# Designing a minibinder against an Anaerobiospirillum cation transporter

The target comes from an Anaerobiospirillum cation transporter and may be a single domain of it.

Target sequence: MGFVTNLAIKGKAKFLVSQVQIASMIEGRLRVIYSELKHDAELRSQVHNELSQIKEITSFTINPITGSVVINYDQTKAAQNQFLSELLLQAHAKWQKARA

Starting minibinder, 93 residues: SLKKYKKYALKKLAQLVQYLMRKEKGPNGKLASKLAAELIKVYFKVWHAKSEKEIVKILKNYAKTVKGSGSSMEKRIYKTLNSVIKEEKILNN

Predicted starting complex, target first:
Amino acid sequence: MGFVTNLAIKGKAKFLVSQVQIASMIEGRLRVIYSELKHDAELRSQVHNELSQIKEITSFTINPITGSVVINYDQTKAAQNQFLSELLLQAHAKWQKARA
Amino acid sequence: SLKKYKKYALKKLAQLVQYLMRKEKGPNGKLASKLAAELIKVYFKVWHAKSEKEIVKILKNYAKTVKGSGSSMEKRIYKTLNSVIKEEKILNN
């Protein structure tokens, strides 16, 4: 009862990506900016906890001065995490649209 | 204006989604997840809306589904949606 569907995962990833600026994206590394992180220590802790739970993320940095989050992930294993793979797909699409 | 009202509505909807996401790990987490998923759909309907009347209609339709009794989460959603609907009337006066 109540498992998150593929559609729910896609919707959540799309929503989260819609809230941030994609600063840069290369194979295995995503940098986003979310200005709320500069002013909200509870949000920074929440993001830290959530990223720490994703096994395919190899490291991440949250910069409270700039509101930047750098996420390093294992490109070869990213597809094994349904949320991470969808988040990366949405982020890449947004990044390409902004560059066009 | 449509642009200003849409931006305000989207901000309030995003705050609700974030609130519900924080509740997903809590004691009523299944309901929080269901409501968050529904509100994300509402968010993008509002994003694509072409008029303030369309936005108000979208918000009213969803508010009906959470109206009445229910959890504190549903009551908060209802209160917030009605506040956003009222703001359209204020901005147009």

The site centres on a helical stretch of the target that carries Phe15. The binder surrounds this ring with Ala14, Val17, Gln18 and Met21 from helix 1 and Ile40, Tyr43 and Phe44 from helix 2. Around this core, the binder's Gln18, Lys25 and Tyr43 hydrogen-bond to the target's Tyr34, Gln53 and Gln19, respectively, and its Glu24 forms a salt bridge with the target's Lys12.

All structures and binding outcomes here are computed, and none has been measured. Each variant is built on the best design so far, called the incumbent, and compared with it.

## 1. Lys30Ala

Of the starting design and the Lys30Ala variant, neither is predicted to be the better binder. Position 30, in binder helix 2, has no lasting contact with the target as either residue, which may explain the tie. The binder's Arg22 newly touches the target's Glu42, to no evident benefit. The starting design remains the incumbent.

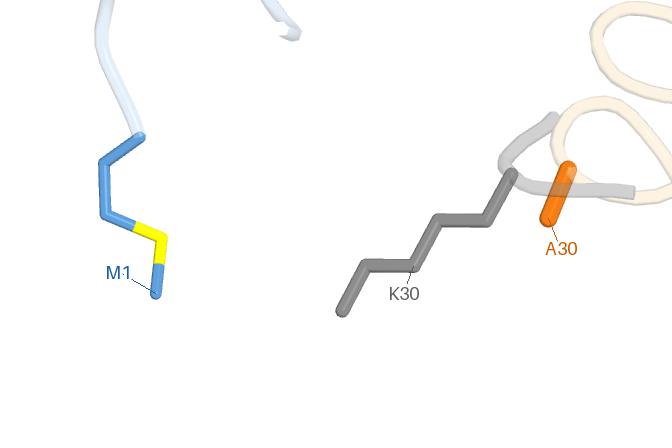
Lys30Ala near the target's Met1, with the old side chain gray, the new one orange and target residues blue. Dashes in these pictures mark polar contacts in a single prediction; some don't hold up in repeat predictions, and the text doesn't count them.

## 2. Lys25Arg

The Lys25Arg variant is expected to bind more tightly than the incumbent. In binder helix 1, Lys25 hydrogen-bonds to the target's Gln53. Arginine keeps that bond and adds a salt bridge to the target's Glu50. Its broad guanidinium group offers several hydrogen-bond donors, which probably helps it serve both partners. This variant becomes the incumbent.

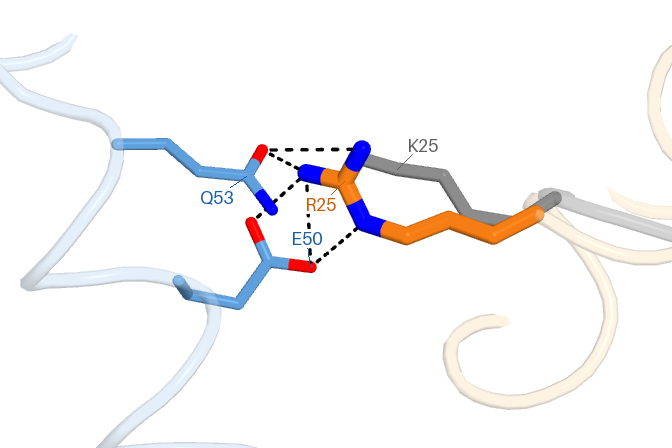
Lys25Arg with the target's Glu50 and Gln53.

## 3. Gln18Phe, Glu24Gln and Arg25Lys

In the model, this variant seems to bind far less strongly than the incumbent. It has no reliable placement, so its contacts cannot be read. The mutations, all in helix 1, remove the side chain bonded to the target's Tyr34, neutralize the partner of the target's Lys12 and undo the arginine. Any of these could contribute, and the variant is dropped.

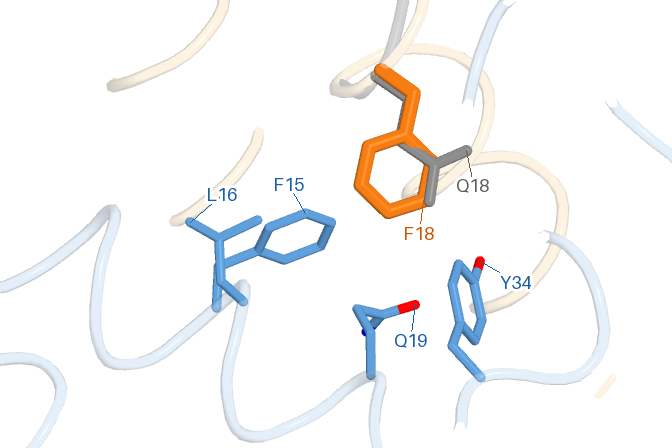
Gln18Phe with the target's Phe15, Leu16, Gln19 and Tyr34, the variant overlaid on the earlier design's pose.

## 4. Gly29Pro

Of the incumbent and the Gly29Pro variant, the better predicted binder is the incumbent, which stays. Gly29, in binder helix 2, makes no stable contact, whereas proline rests against the target's Phe3. The added contact does not explain the loss. Proline restricts the backbone where glycine leaves it free, which could carry a cost here.

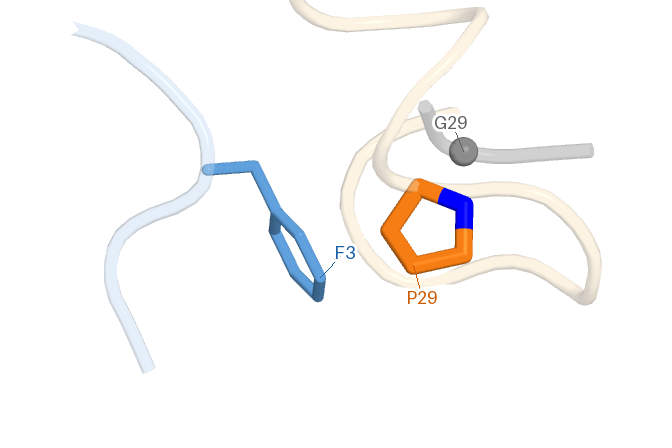
Gly29Pro beside the target's Phe3.

## 5. Gln18Phe, Gly29Pro and Glu38Gln

This variant is expected to bind far more tightly than the incumbent, and replaces it. Gln18 offered a hydrogen bond to the target's Tyr34. Phe18 instead nestles among the target's Phe15, Leu16, Gln19, Tyr34 and Leu43, with a backbone hydrogen bond to Gln46. Elsewhere, the binder's Ile40 gains contact with the target's Lys12, and Met21 loses contact with the target's Phe15.

Pro29 and Gln38, both in helix 2, stay clear of the target. An aromatic ring filling a largely hydrophobic pocket is therefore the likeliest source of the gain, although no variant isolates it. Notice that Gln18Phe and Gly29Pro have each appeared in a losing variant: a mutation's company matters.

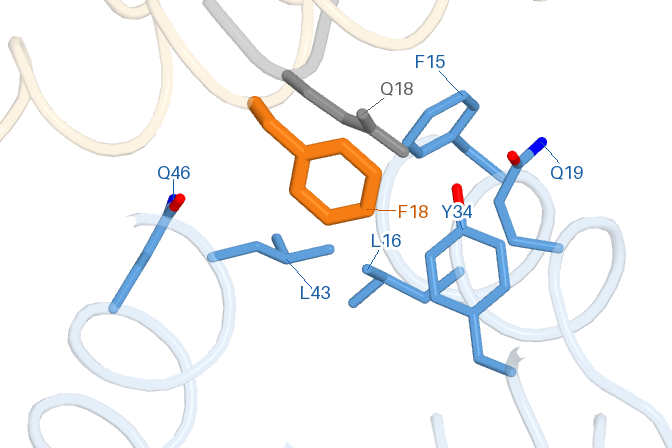
Gln18Phe among the target's Phe15, Leu16, Gln19, Tyr34, Leu43 and Gln46.

## 6. Phe18Leu, Ile40Val and Phe44Met

By prediction, this variant binds far less strongly than the incumbent, and it is set aside. The model cannot place it with confidence. In the incumbent, all three binder residues touch the target's Phe15, with Ile40 also reaching Gly11 and Lys12, and Phe44 reaching Lys14 and Ser18. The replacements are hydrophobic but less bulky, so together they may leave the core underfilled.

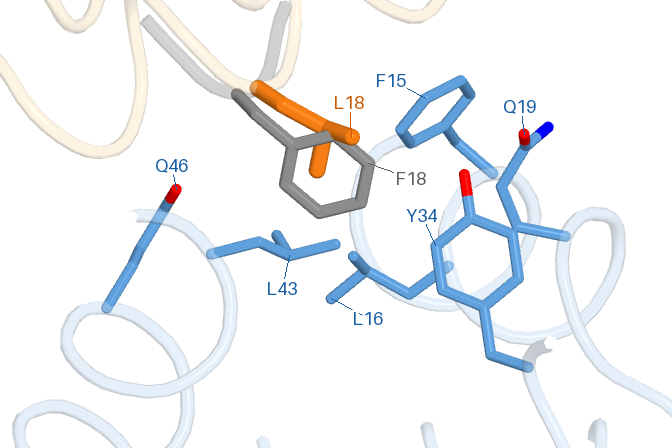
Phe18Leu with the target's Phe15, Leu16, Gln19, Tyr34, Leu43 and Gln46.

## 7. Glu24Gln and Tyr43Met

Between the incumbent and this variant, the computed advantage lies with the incumbent by a wide margin, so it stays. No dependable pose emerges. Glutamine lacks the charge that Glu24 pairs with the target's Lys12. Methionine lacks the ring and polar group with which Tyr43 meets the target's Phe15 and Gln19. Either loss could matter.

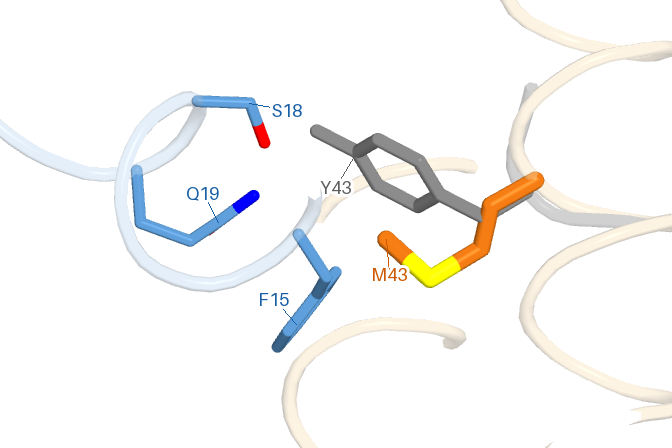
Tyr43Met with the target's Phe15, Ser18 and Gln19, the variant overlaid on the earlier design's pose.

## 8. Pro27Glu

The Pro27Glu variant should, by computation, bind less tightly than the incumbent, and is not kept. Position 27 lies in the loop between binder helices 1 and 2, and neither residue holds a contact with the target. Yet the binder adopts a different pose. Direct contacts cannot explain this, but the rigid proline may help set the angle between the helices.

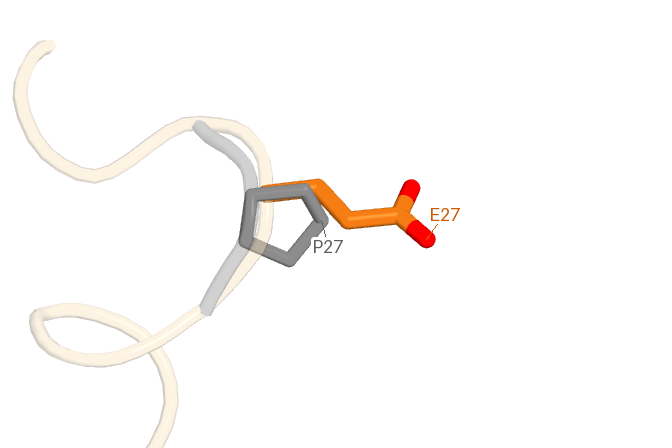
Pro27Glu, with the old binder overlaid on the new pose and no target residue near enough to draw.

## 9. Arg25Ile and Ile40Val

This variant appears in the model to bind far less strongly than the incumbent, which remains. Ile25 makes neither of arginine's polar links to the target's Glu50 and Gln53. Val40, a carbon shorter than isoleucine, still touches the target's Gly11 and Phe15 but no longer Lys12. The pose also shifts, plausibly because both helices lose some grip.

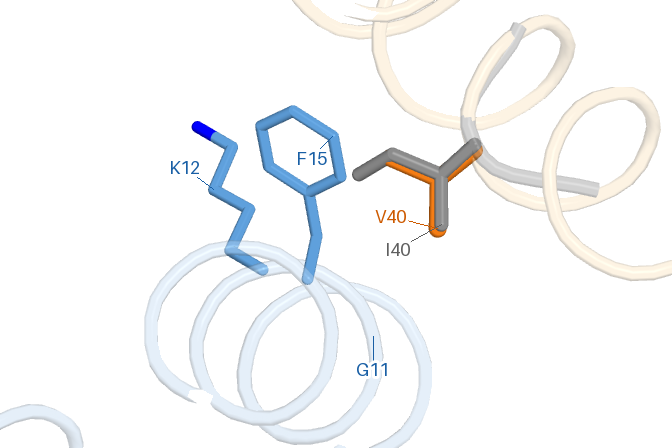
Ile40Val with the target's Gly11, Lys12 and Phe15.

## 10. Arg22Lys and Tyr43His

Of the incumbent and this variant, the better predicted binder is the variant, which takes over. In helix 1, Lys22 keeps the salt bridge to the target's Glu42 but gives up arginine's packing there and its contacts with Gln46. In helix 2, His43 does what tyrosine did, leaning on the target's Phe15 and hydrogen-bonding to Gln19.

The gains appear elsewhere. The binder's Arg25 now lies against the target's Glu50 and its Trp47 against Ser18, although its Phe18 loses touch with the target's Gln19. The smaller side chains may let the surfaces settle together better, but neither mutation can be credited alone.

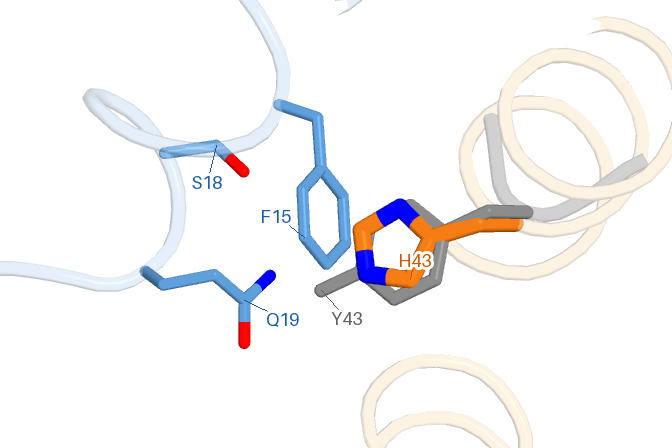
Tyr43His with the target's Phe15, Ser18 and Gln19.

## 11. Ala14Glu

The Ala14Glu variant is predicted to bind far less tightly than the incumbent, and is discarded. Ala14, in helix 1, sits against the target's Phe15. Glutamate keeps that contact, touches the target's Gln19 and hydrogen-bonds to Tyr34. However, the binder's Arg25 and Trp47 lose their packing against the target's Glu50 and Ser18. A larger, charged group is probably costly to bury here, despite its new contacts.

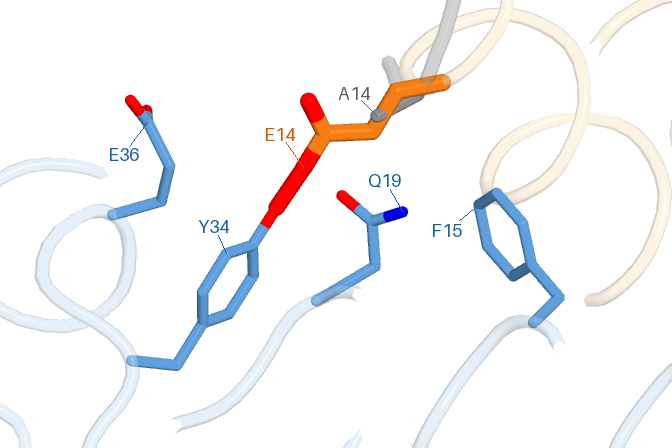
Ala14Glu with the target's Phe15, Gln19, Tyr34 and Glu36.

## 12. Arg25Asp, Ala36Val and Ile40Val

This variant's modelled binding is far weaker than the incumbent's, so the incumbent stands. Asp25 loses all of arginine's contacts and may be repelled by the target's Glu50. In helix 2, Val36 reaches the target's Lys12, which alanine did not, but Val40 lets go of Gly11 and Lys12 and keeps only Phe15. The new contact seems poor compensation.

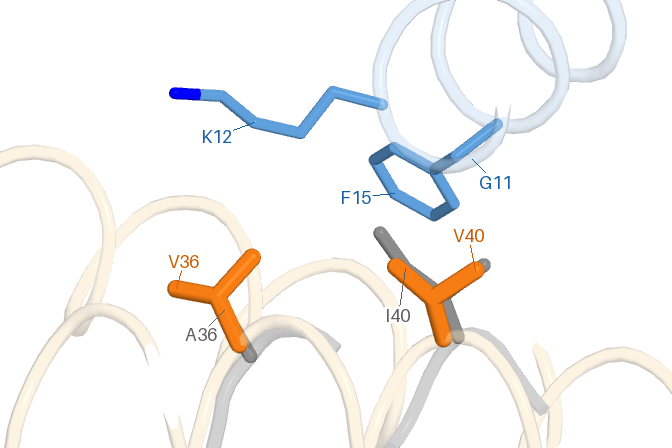
Ile40Val and Ala36Val with the target's Gly11, Lys12 and Phe15.

## 13. Arg25Lys

Of the incumbent and the Arg25Lys variant, the incumbent is predicted to bind far better and is retained. Lysine preserves both the salt bridge to the target's Glu50 and the hydrogen bond to Gln53, losing only the packing against Glu50. That is a small visible change for so large an effect. Together with variant 2, it suggests that arginine's shape and bonding geometry matter beyond its charge.

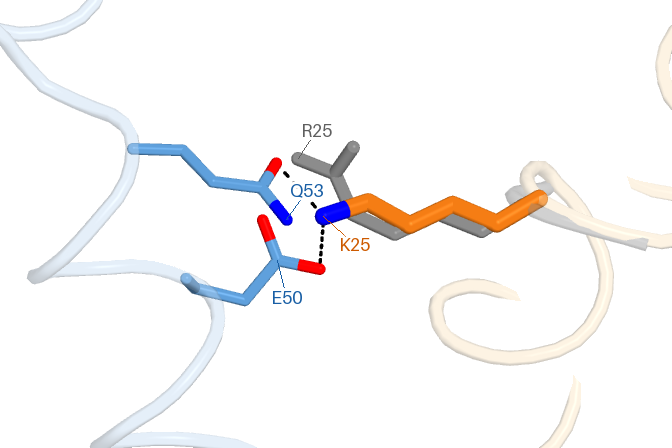
Arg25Lys with the target's Glu50 and Gln53.

## 14. Ile40Met

The Ile40Met variant is expected to bind far less tightly than the incumbent, and is not carried forward. Methionine still touches the target's Lys12 and Phe15 but misses Gly11, and the binder's Arg25 no longer lies against the target's Glu50. Glycine leaves a shallow hollow on a helix, which branched isoleucine may fill better than flexible methionine or shorter valine.

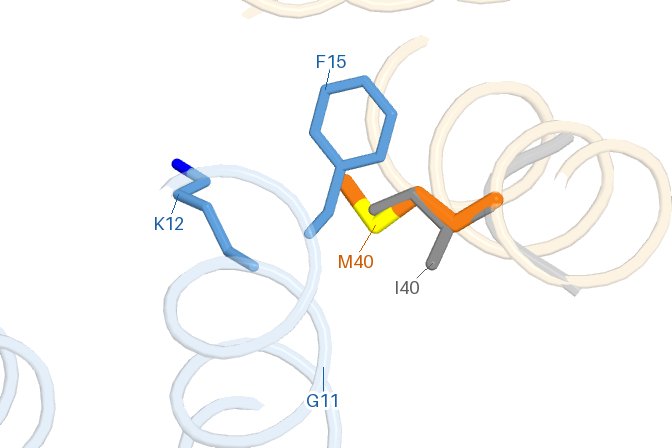
Ile40Met with the target's Gly11, Lys12 and Phe15.

## 15. Arg25Lys and Phe44Tyr

This variant seems, computationally, to bind far less strongly than the incumbent, which stays. Lys25 again keeps its polar links but loses its packing against the target's Glu50. Where Phe44 covered the target's Lys14, Phe15 and Ser18, tyrosine only grazes Lys14, and the binder's Trp47 leaves the target's Ser18. The added hydroxyl may fit poorly, but Arg25Lys alone already brings a large predicted loss.

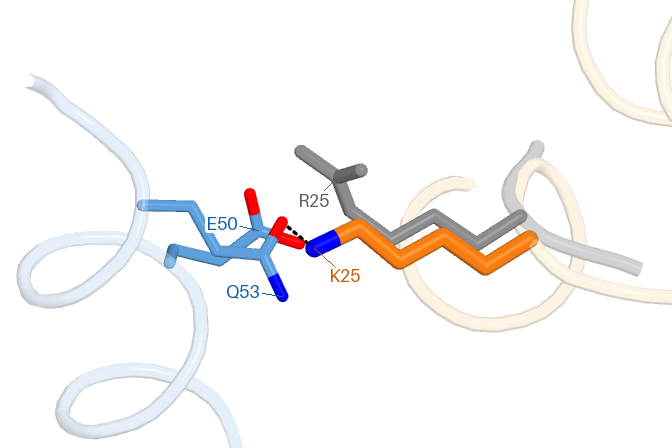
Arg25Lys with the target's Glu50 and Gln53.

## 16. Ala14Ser and Phe18Leu

Between the incumbent and this variant, the prediction favors the incumbent, so nothing changes. Ser14 stays against the target's Phe15 and adds a hydrogen bond to Gln19. Leu18 keeps its contact with the target's Phe15 and the backbone bond to Gln46, but falls short of Leu16, Tyr34 and Leu43. A partly emptied pocket is the likely cost, though serine's share is unknown.

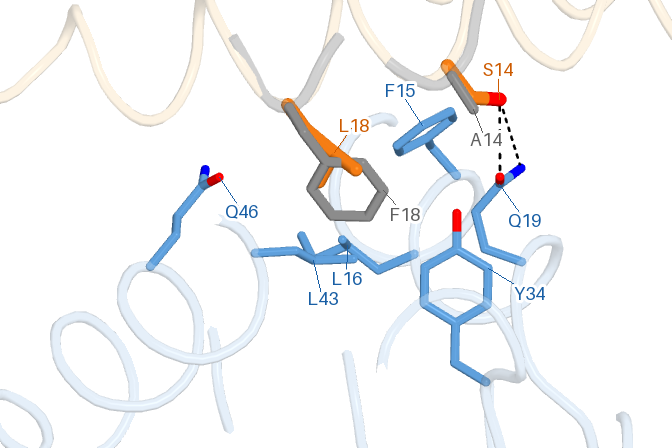
Phe18Leu and Ala14Ser with the target's Phe15, Leu16, Gln19, Tyr34, Leu43 and Gln46.

## 17. Phe18Trp, Glu24Thr and Arg25His

This variant is predicted to bind far less tightly than the incumbent, and is dropped. Its position on the target is too uncertain to interpret. Tryptophan may be too large for the pocket Phe18 fills, threonine cannot form a salt bridge with the target's Lys12, and histidine is short and mostly uncharged as a partner for the target's Glu50. These possibilities cannot be separated.

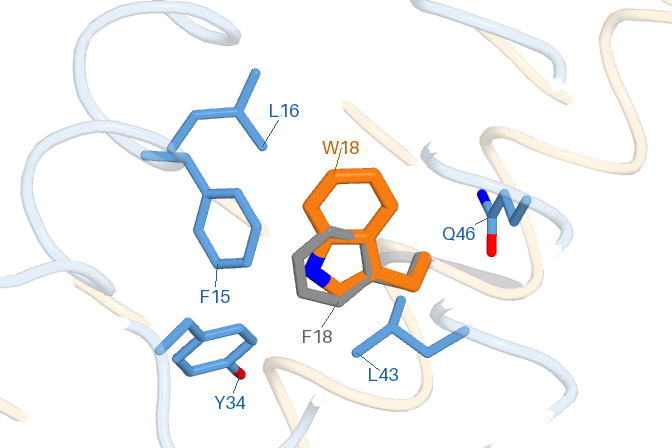
Phe18Trp with the target's Phe15, Leu16, Tyr34, Leu43 and Gln46, the variant overlaid on the earlier design's pose.

## 18. Glu24Gln, Arg25Ala and Phe44Met

In the model, this variant binds far less strongly than the incumbent, which is kept. Gln24 and Ala25 give up the links to the target's Lys12, Glu50 and Gln53, and Met44 merely brushes Lys14. The binder's Phe18 also loses its backbone bond to the target's Gln46, and Ile40 its contact with the target's Lys12. New packing between the binder's Lys22 and the target's Glu42 apparently cannot offset such widespread losses.

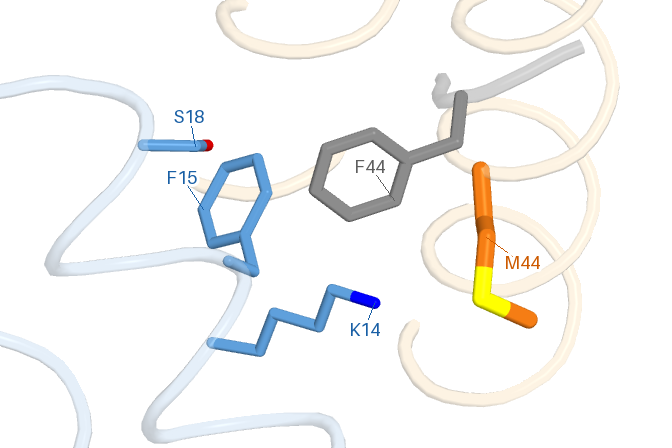
Phe44Met with the target's Lys14, Phe15 and Ser18.

## The resulting design

The best design overall is variant 10, which carries Gln18Phe, Arg22Lys, Lys25Arg, Gly29Pro, Glu38Gln and Tyr43His. It is predicted to bind far better than the start, and its interface is modelled with confidence.

Final sequence: SLKKYKKYALKKLAQLVFYLMKKERGPNPKLASKLAAQLIKVHFKVWHAKSEKEIVKILKNYAKTVKGSGSSMEKRIYKTLNSVIKEEKILNN

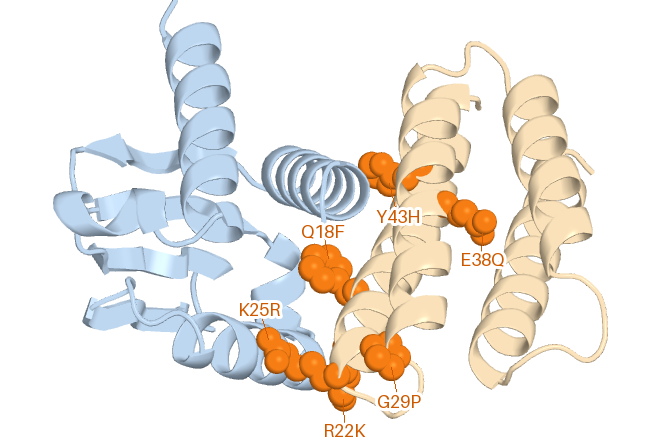
The whole final complex, with the target pale blue, the binder pale orange and the side chains that differ from the start as orange spheres.

## What this target wants from a binder

The predictions favor a close-fitting hydrophobic shell around the target's Phe15. Binder position 18 does best with phenylalanine, which reaches on to the target's Leu16, Tyr34 and Leu43. Position 40 favors isoleucine over the target's Gly11, and position 14 a small, uncharged side chain. Val17, Met21 and Phe44 complete the shell, with Trp47 beside the target's Ser18. Position 43 accepts a ring that can hydrogen-bond to the target's Gln19, either histidine or tyrosine.

At the rim, the predictions favor complementary charges, above all Arg25 facing the target's Glu50 and Gln53. The binder's Lys11, Lys22 and Glu24 pair with the target's Glu36, Glu42 and Lys12, respectively. Every variant that replaces Glu24 or Phe44 fares far worse, but always alongside other mutations, so the case for those residues is less direct.

The clearest changes to avoid, according to the predictions, are glutamate at 14, lysine in place of Arg25, methionine at 40 and glutamate in place of the loop's Pro27. Added contacts and conservative substitutions are no guarantee of better predicted binding, because the fit of the whole interface appears to matter more.